The target is ketohydroxyglutarate aldolase from Candidatus Accumulibacter vicinus.

Target sequence: MNEDLLDAVIVTIDDQHLESIQTVADALTLAGMKVSGVLPTVGIISGSVARAAISTLKTVRGVAAVELDQEMRAIGSPRQQ

Starting minibinder: MSEEELKKEMKKLAKKFYKLVEEKKPNLPEEEVEALIKLMERYLEGKPSESMIIAVERAIKAIEKQ

The predicted pose of the binder on its target:
């Protein structure tokens, strides 16, 4: 996968999968996401993915939402303010 | 809900979250708390998100439950 074409995304997990969030993270990885962080209590999985694959991430079981990370300019970089 | 209303809600929840973190020493990994704070601040500076509101509400509930 070409990292120059990846967008940073934030994935929010539904209530039913909070305790099995790693299962959802594994499925997101199989769907093409490079997972960089998992916040199990709040139900967020962060990482990067090709823009065209974002709609696929939304179909993964346990995913409630997928949003573009608003600070993302360096794909795959853990840049935070 | 409008963007301004979402920002107001996020700001209100962020203040409550910060206060709880100071008062109750959350039984959550510090890395998760720090990551959530950074995410909330990014969304407050940029485009707000209903998903981020849900995430912060989950953190508040977890702290209040401990």
């Amino acid at each position: 996968m070409n990292e120059d074409l990846l967008d940073a995304v934030i994935v929010t997990i539904d209530d039913q999968h909070l305790e099995s969030i790693q299962t959802v993270a594994d499925a997101l990885t199989l769907a093409g996401m490079k997972v960089s962080g998992v916040l199990p209590t709040v139900g967020i999985i962060s990482g990067s993915v090709a823009r065209a694959a974002i709609s696929t991430l939304k179909t993964v079981r346990g995913v409630a939402a997928v949003e573009l990370d608003q600070e993302m300019r360096a794909i795959g970089s853990p840049r935070q303010q | 809900m409008s963007e301004e209303e979402l920002k107001k809600e996020m700001k209100k929840l962020a203040k409550k979250f910060y206060k709880l973190v100071e008062e109750k020493k959350p039984n959550l990994p510090e890395e998760e708390v720090e990551a959530l704070i950074k995410l909330m601040e990014r969304y407050l500076e940029g485009k707000p998100s209903e998903s981020m509101i849900i995430a912060v509400e989950r953190a508040i509930k977890a702290i209040e439950k401990q």

All structures and binding outcomes here are predictions, with no experiment behind them.

The first variant is E32L/K47S. In the starting template, binder Glu32 on helix 2 hydrogen-bonds to the target's Thr41 side chain and Thr41 and Val42 backbone, while the backbone of loop residue Lys47 bonds to target Gln70. Versus the template, this variant is predicted to be the weaker binder. Leu32 still lies against the target but makes no hydrogen bonds, and Ser47 has no lasting contact. The missing bonds probably explain the loss.

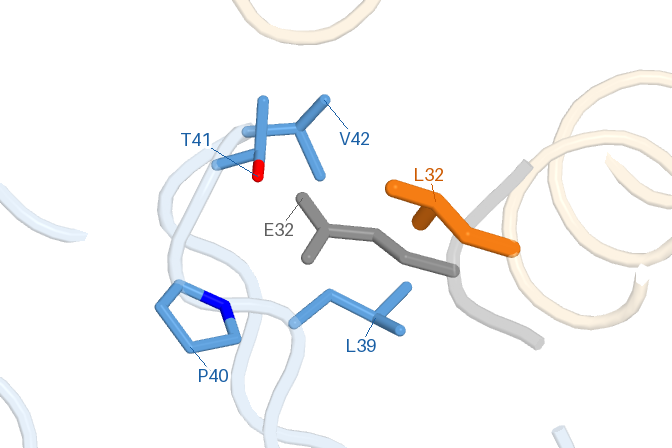
E32L beside target Leu39 to Val42, with the old side chain gray, the new one orange and target residues blue. These views use one predicted model apiece and draw its polar contacts as dashes; the text follows the consensus of the predictions, so the two can differ.

A35E/Y43F changes helix 2, where Ala35 touches target Leu39 and Tyr43 touches target Gln70. What it produces is tighter predicted binding, and it becomes the template. Glu35 keeps the Leu39 contact, while Phe43 meets target Ile10, Asp69 and Gln70. Binder Arg42 gains contact with Gln70 and loses its salt bridge to Glu71. A ring without the hydroxyl may suit nonpolar Ile10, though either replacement could be responsible.

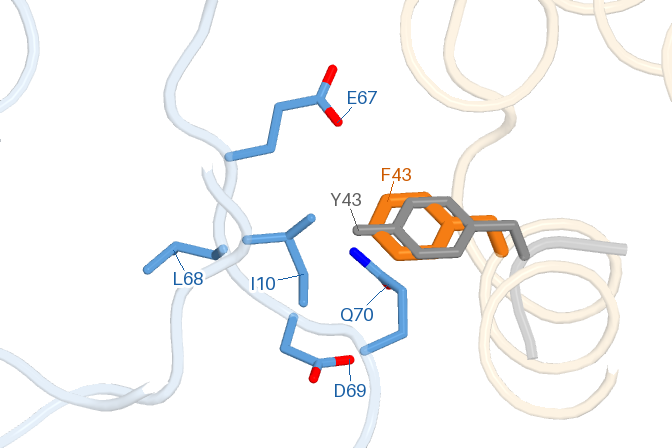
Y43F beside target Ile10 and Glu67 to Gln70.

F43K/S51Q replaces that ring along with Ser51, which rests on target Thr12 from helix 3. The modelled complex seems about as tightly bound as before, and the template stays. Lys43 forms a salt bridge with target Glu67 and bonds to the Leu68 backbone, while Gln51 touches Thr12 and Ala65. These gains may offset the lost ring packing.

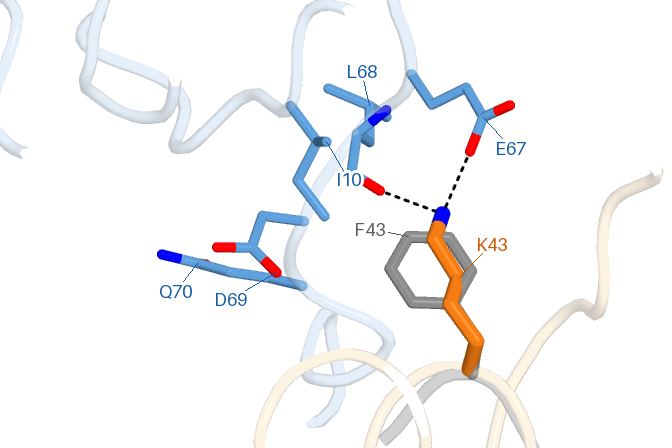
F43K beside target Ile10 and Glu67 to Gln70.

E32D/R42V shortens the hydrogen-bonding Glu32 and replaces Arg42 on helix 2, which pairs with target Asp69 and touches Gln70. The variant shows greatly reduced predicted binding. Asp32 retains only contact with target Leu39, and the binder's new valine scarcely reaches Asp69 and Gln70. Both side chains look too short for these sites, and valine cannot form a salt bridge.

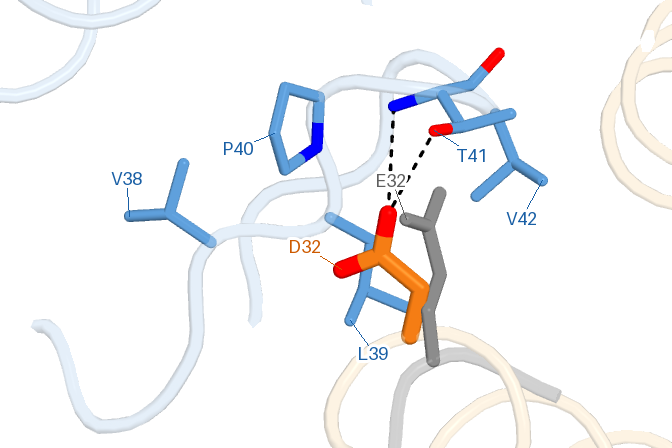
E32D beside target Val38 to Val42.

R42F/A55L replaces the same arginine and enlarges Ala55, which sits on helix 3 against target Val42 and Ile44. Predicted affinity sinks far below the template's. Phe42 touches target Gln70, Glu71 and Met72, and Leu55 touches Thr12 and Ile44. The Asp69 salt bridge is gone, and binder Phe43 and Met52 lose packing, suggesting that the added bulk also unsettles its neighbours.

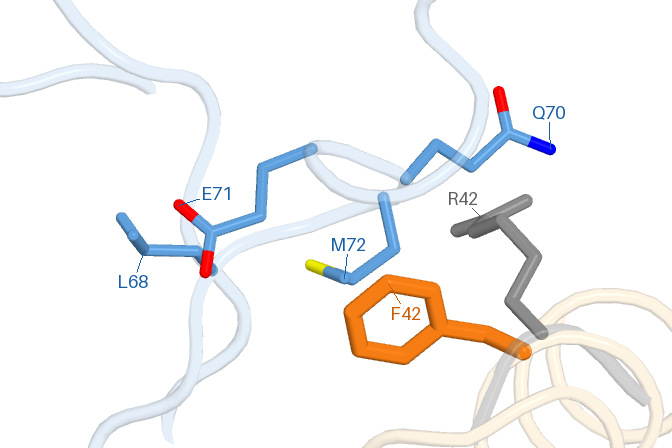
R42F beside target Gln70, Glu71 and Met72, with the old binder laid onto the new pose.

L36E/R58K changes Leu36 on helix 2, which grazes target Leu39 and Val42, and Arg58 on helix 3. That arginine pairs with target Asp15, bonds to the Ile13 and Val42 backbone, and leans on Leu18 and Val42. This binder is expected to grip the target far worse. It cannot be placed reliably, so its contacts are unknown. Lysine may fail to reproduce arginine's spread of hydrogen bonds, and glutamate may be unwelcome beside nonpolar residues.

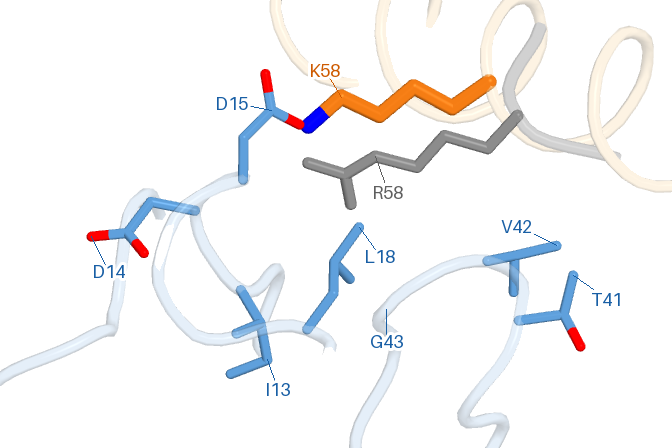
R58K near target Ile13, Asp15, Leu18 and Val42, with the variant laid onto the template's pose.

E32Q/L36S removes the charge from Glu32, the partner of target Thr41 and Val42, and makes the lightly engaged Leu36 small and polar. Versus the template, it is predicted to be much the weaker binder. No dependable binding arrangement emerges. Glutamine may accept hydrogen bonds less well than glutamate, and serine offers less nonpolar surface, but the effects cannot be separated.

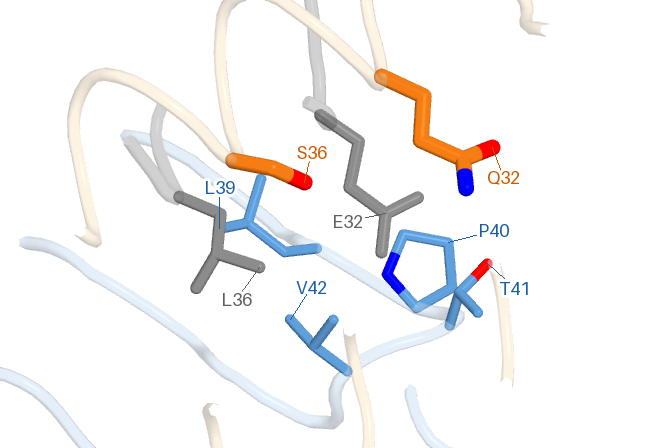
E32Q/L36S near target Leu39 to Val42, with the variant laid onto the template's pose.

E45R reverses the charge at a helix 2 position that has no persistent target contact. The result is essentially unaltered predicted binding, and the replacement is not kept. Arg45 does form a salt bridge with target Glu71. At the edge of the interface, such a pair may gain little over contact with water.

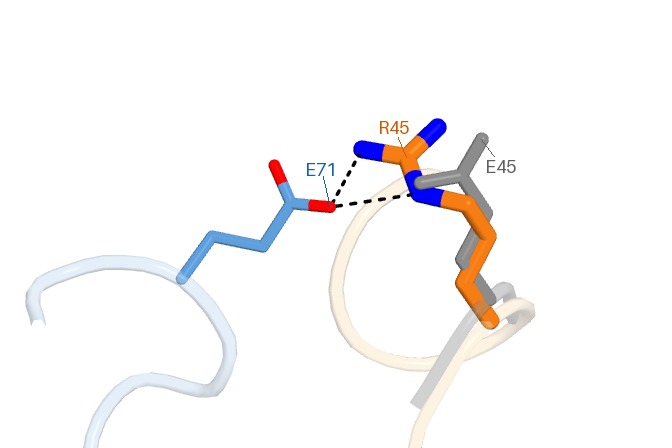
E45R beside target Glu71.

L39Y/S51Y replaces the binder's Leu39, a helix 2 residue that brushes target Ile10, Leu39, Ile44 and Asp69, and Ser51, which touches Thr12. The modelled complex seems about as tightly bound, so the template stands. Tyr39 contacts target Ile10 and Ile44 and bonds to Ser46, while Tyr51 covers Thr12, Ala64, Ala65 and Glu67. Binder Arg42 and Ala55 lose some packing, which may cancel the gains.

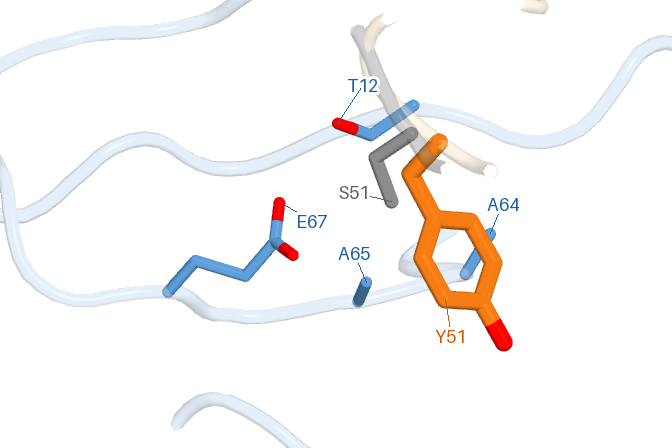
S51Y beside target Thr12, Ala64, Ala65 and Glu67.

R58I exchanges only the arginine that links target Asp15 with the Ile13 and Val42 backbone. The variant shows sharply reduced binding in the prediction. Ile58 touches only target Thr12, the binder shifts, and its Arg42, Phe43 and Ala55 lose contacts. Arg58's polar network therefore appears to hold the whole binder in position.

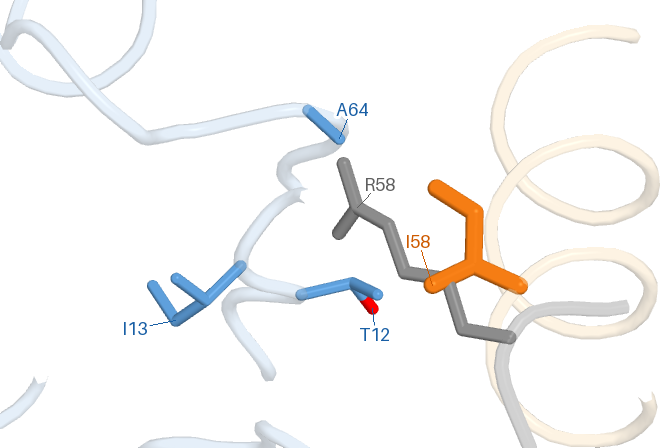
R58I beside target Thr12, Ile13 and Ala64, with the old binder laid onto the new pose.

E32L now appears alone, replacing the glutamate that lies along target Leu39 to Thr41 and bonds to Thr41 and Val42. Predicted affinity falls below the template's. Leu32 touches only Thr41, the binder moves, and its Arg42 and Phe43 leave target Gln70. Nonpolar contact apparently cannot stand in for the carboxylate's hydrogen bonds.

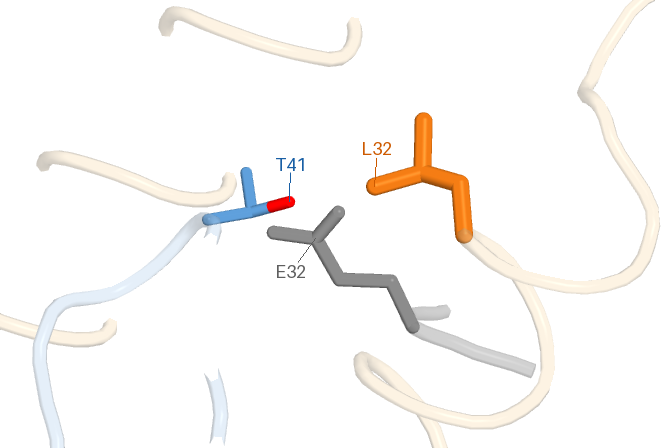
E32L beside target Thr41, with the old binder laid onto the new pose.

K47Q/S49Y alters the loop between helices 2 and 3, where Lys47 now only skims target Gln70 and Ser49 hydrogen-bonds to Glu67. This binder is expected to grip the target worse. Gln47 remains marginal, while Tyr49 lies against Glu67 and bonds to the target's Leu68 backbone instead. Binder Phe43 loses Ile10 and Gln70, perhaps because the tyrosine competes for nearby space.

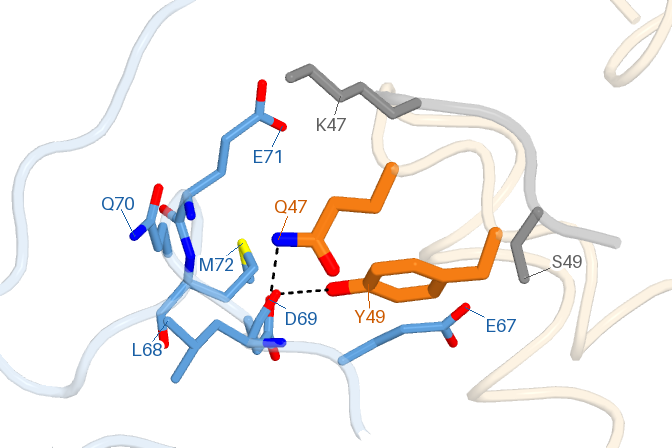
K47Q/S49Y beside target Glu67 to Met72.

L39A/A59L trims binder Leu39, loosely set near target Ile10 and Ile44, and enlarges Ala59 on helix 3, which just reaches target Val42. Versus the template, the variant is predicted to bind more weakly. Leu59 settles against Val42, but Ala39 loses touch with the target, and binder Leu28 and Phe43 shed contacts. Position 39 may need some bulk to support the surrounding interface.

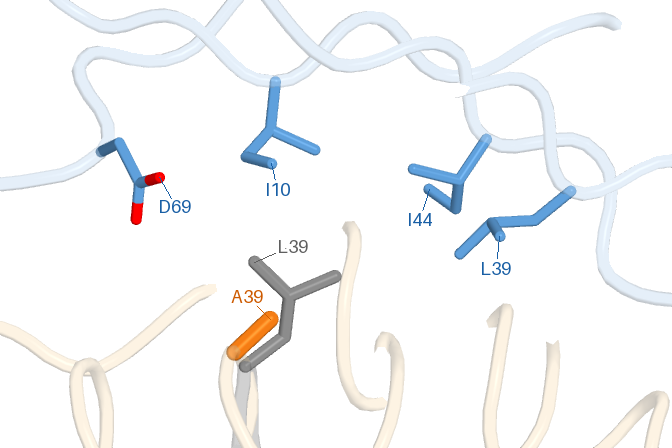
L39A beside target Ile10, Leu39, Ile44 and Asp69.

F43K/K47R replaces the ring that meets target Ile10, Asp69 and Gln70, together with the loop lysine near Gln70. What it produces is weaker computed binding. Lys43 again pairs with target Glu67, but without the Leu68 bond seen in F43K/S51Q, and Arg47 finds no stable partner. The salt bridge alone may not repay the lost packing, although the accompanying replacements also differ.

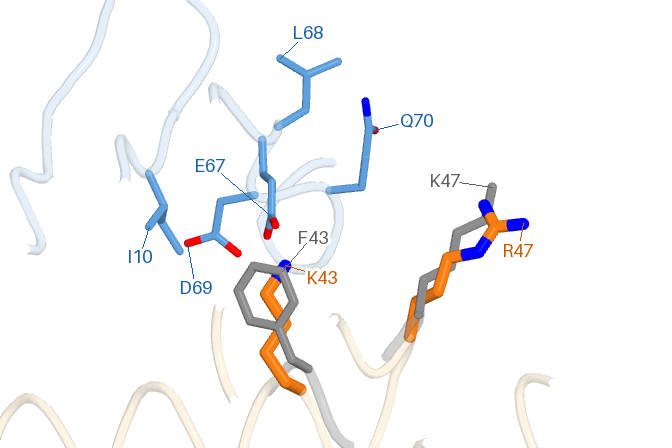
F43K/K47R beside target Ile10 and Glu67 to Gln70.

L28M changes a residue in the loop before helix 2 that rests on target Thr41. The modelled complex seems more tightly bound, and Met28 joins A35E/Y43F in the template. Methionine touches the same threonine, so the contacts do not explain the gain. Its flexible, unbranched chain may simply fit better.

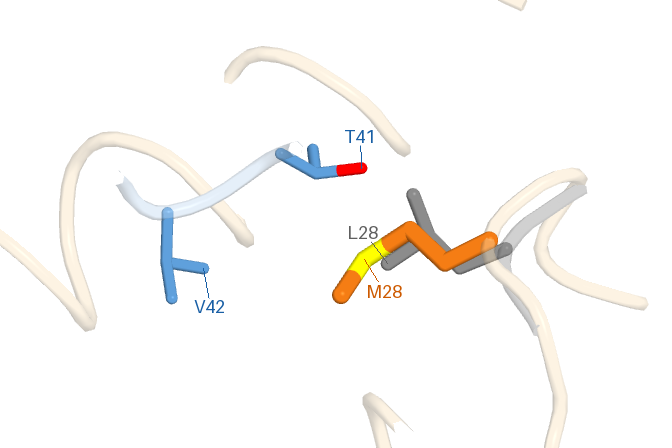
L28M beside target Thr41 and Val42.

L36F/L39I reshapes the middle of helix 2, where Leu36 grazes target Leu39 and Val42 and the binder's Leu39 now sits against Ile10. The variant shows improved predicted binding and becomes the template. Phe36 lies on target Val42 and Ile44, and Ile39 keeps Ile10. Fuller coverage of this nonpolar patch probably outweighs the contacts that binder Ser51 and Ala55 give up, though neither replacement is tested alone.

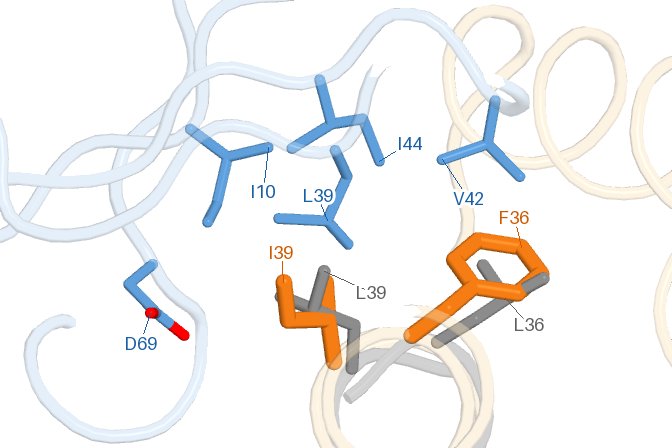
L36F/L39I beside target Ile10, Leu39, Val42 and Ile44.

F36Y adds a hydroxyl to the ring lying on target Val42 and Ile44. Predicted affinity drops far below the template's. Tyr36 touches the same residues, so the contacts offer no explanation. A plausible cause is the cost of burying a hydroxyl against nonpolar side chains without a hydrogen-bond partner.

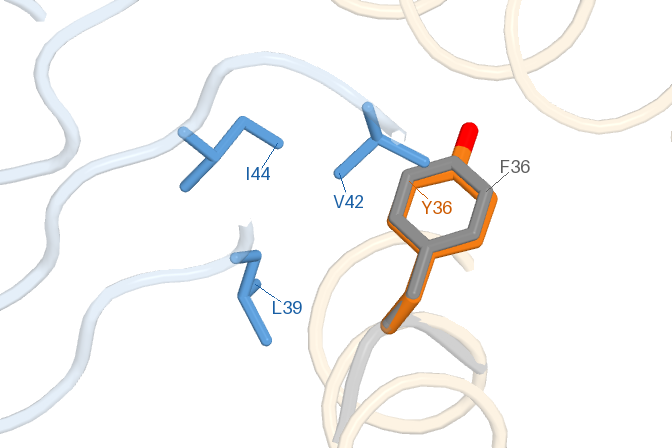
F36Y beside target Leu39, Val42 and Ile44.

The best design overall carries L28M/A35E/L36F/L39I/Y43F. Its interface is modelled with confidence, and it is predicted to bind far better than the starting design.

Final sequence: MSEEELKKEMKKLAKKFYKLVEEKKPNMPEEEVEEFIKIMERFLEGKPSESMIIAVERAIKAIEKQ

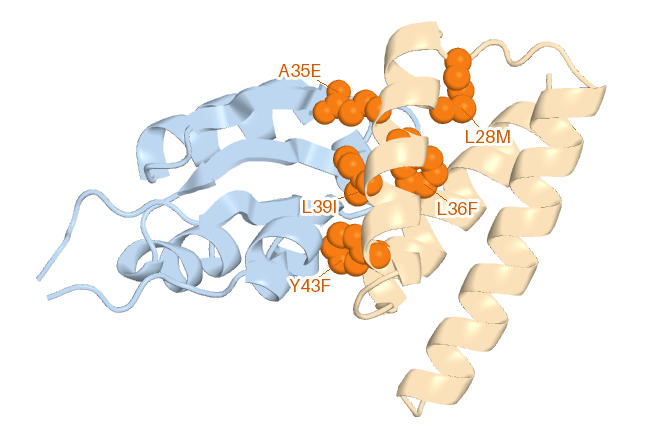
The final complex, with the target pale blue, the binder pale orange and side chains that differ from the start as orange spheres.

The predictions favor a binder with two polar anchors: glutamate at 32 for target Thr41 and the adjoining backbone, and arginine at 58 for target Asp15 and the Ile13 and Val42 backbone. Every variant altering either fares worse. Arginine at 42, paired with target Asp69, also seems worth keeping, although it is only replaced alongside other changes.

Across the target's Ile10, Val42 and Ile44, the predictions favor nonpolar side chains: phenylalanine at binder positions 36 and 43 and isoleucine at 39, supported by Met52 and a small Ala55. At the edges, methionine at 28 suits target Thr41, serine at 49 suits Glu67, and glutamate at 35 is accommodated beside target Leu39. They argue against polar groups at 36, even a single hydroxyl, and more tentatively against shrinking 39 or enlarging 49 and 55. Extra contacts, such as a peripheral salt bridge from 45 or those of tyrosines at 39 and 51, bring no clear predicted benefit.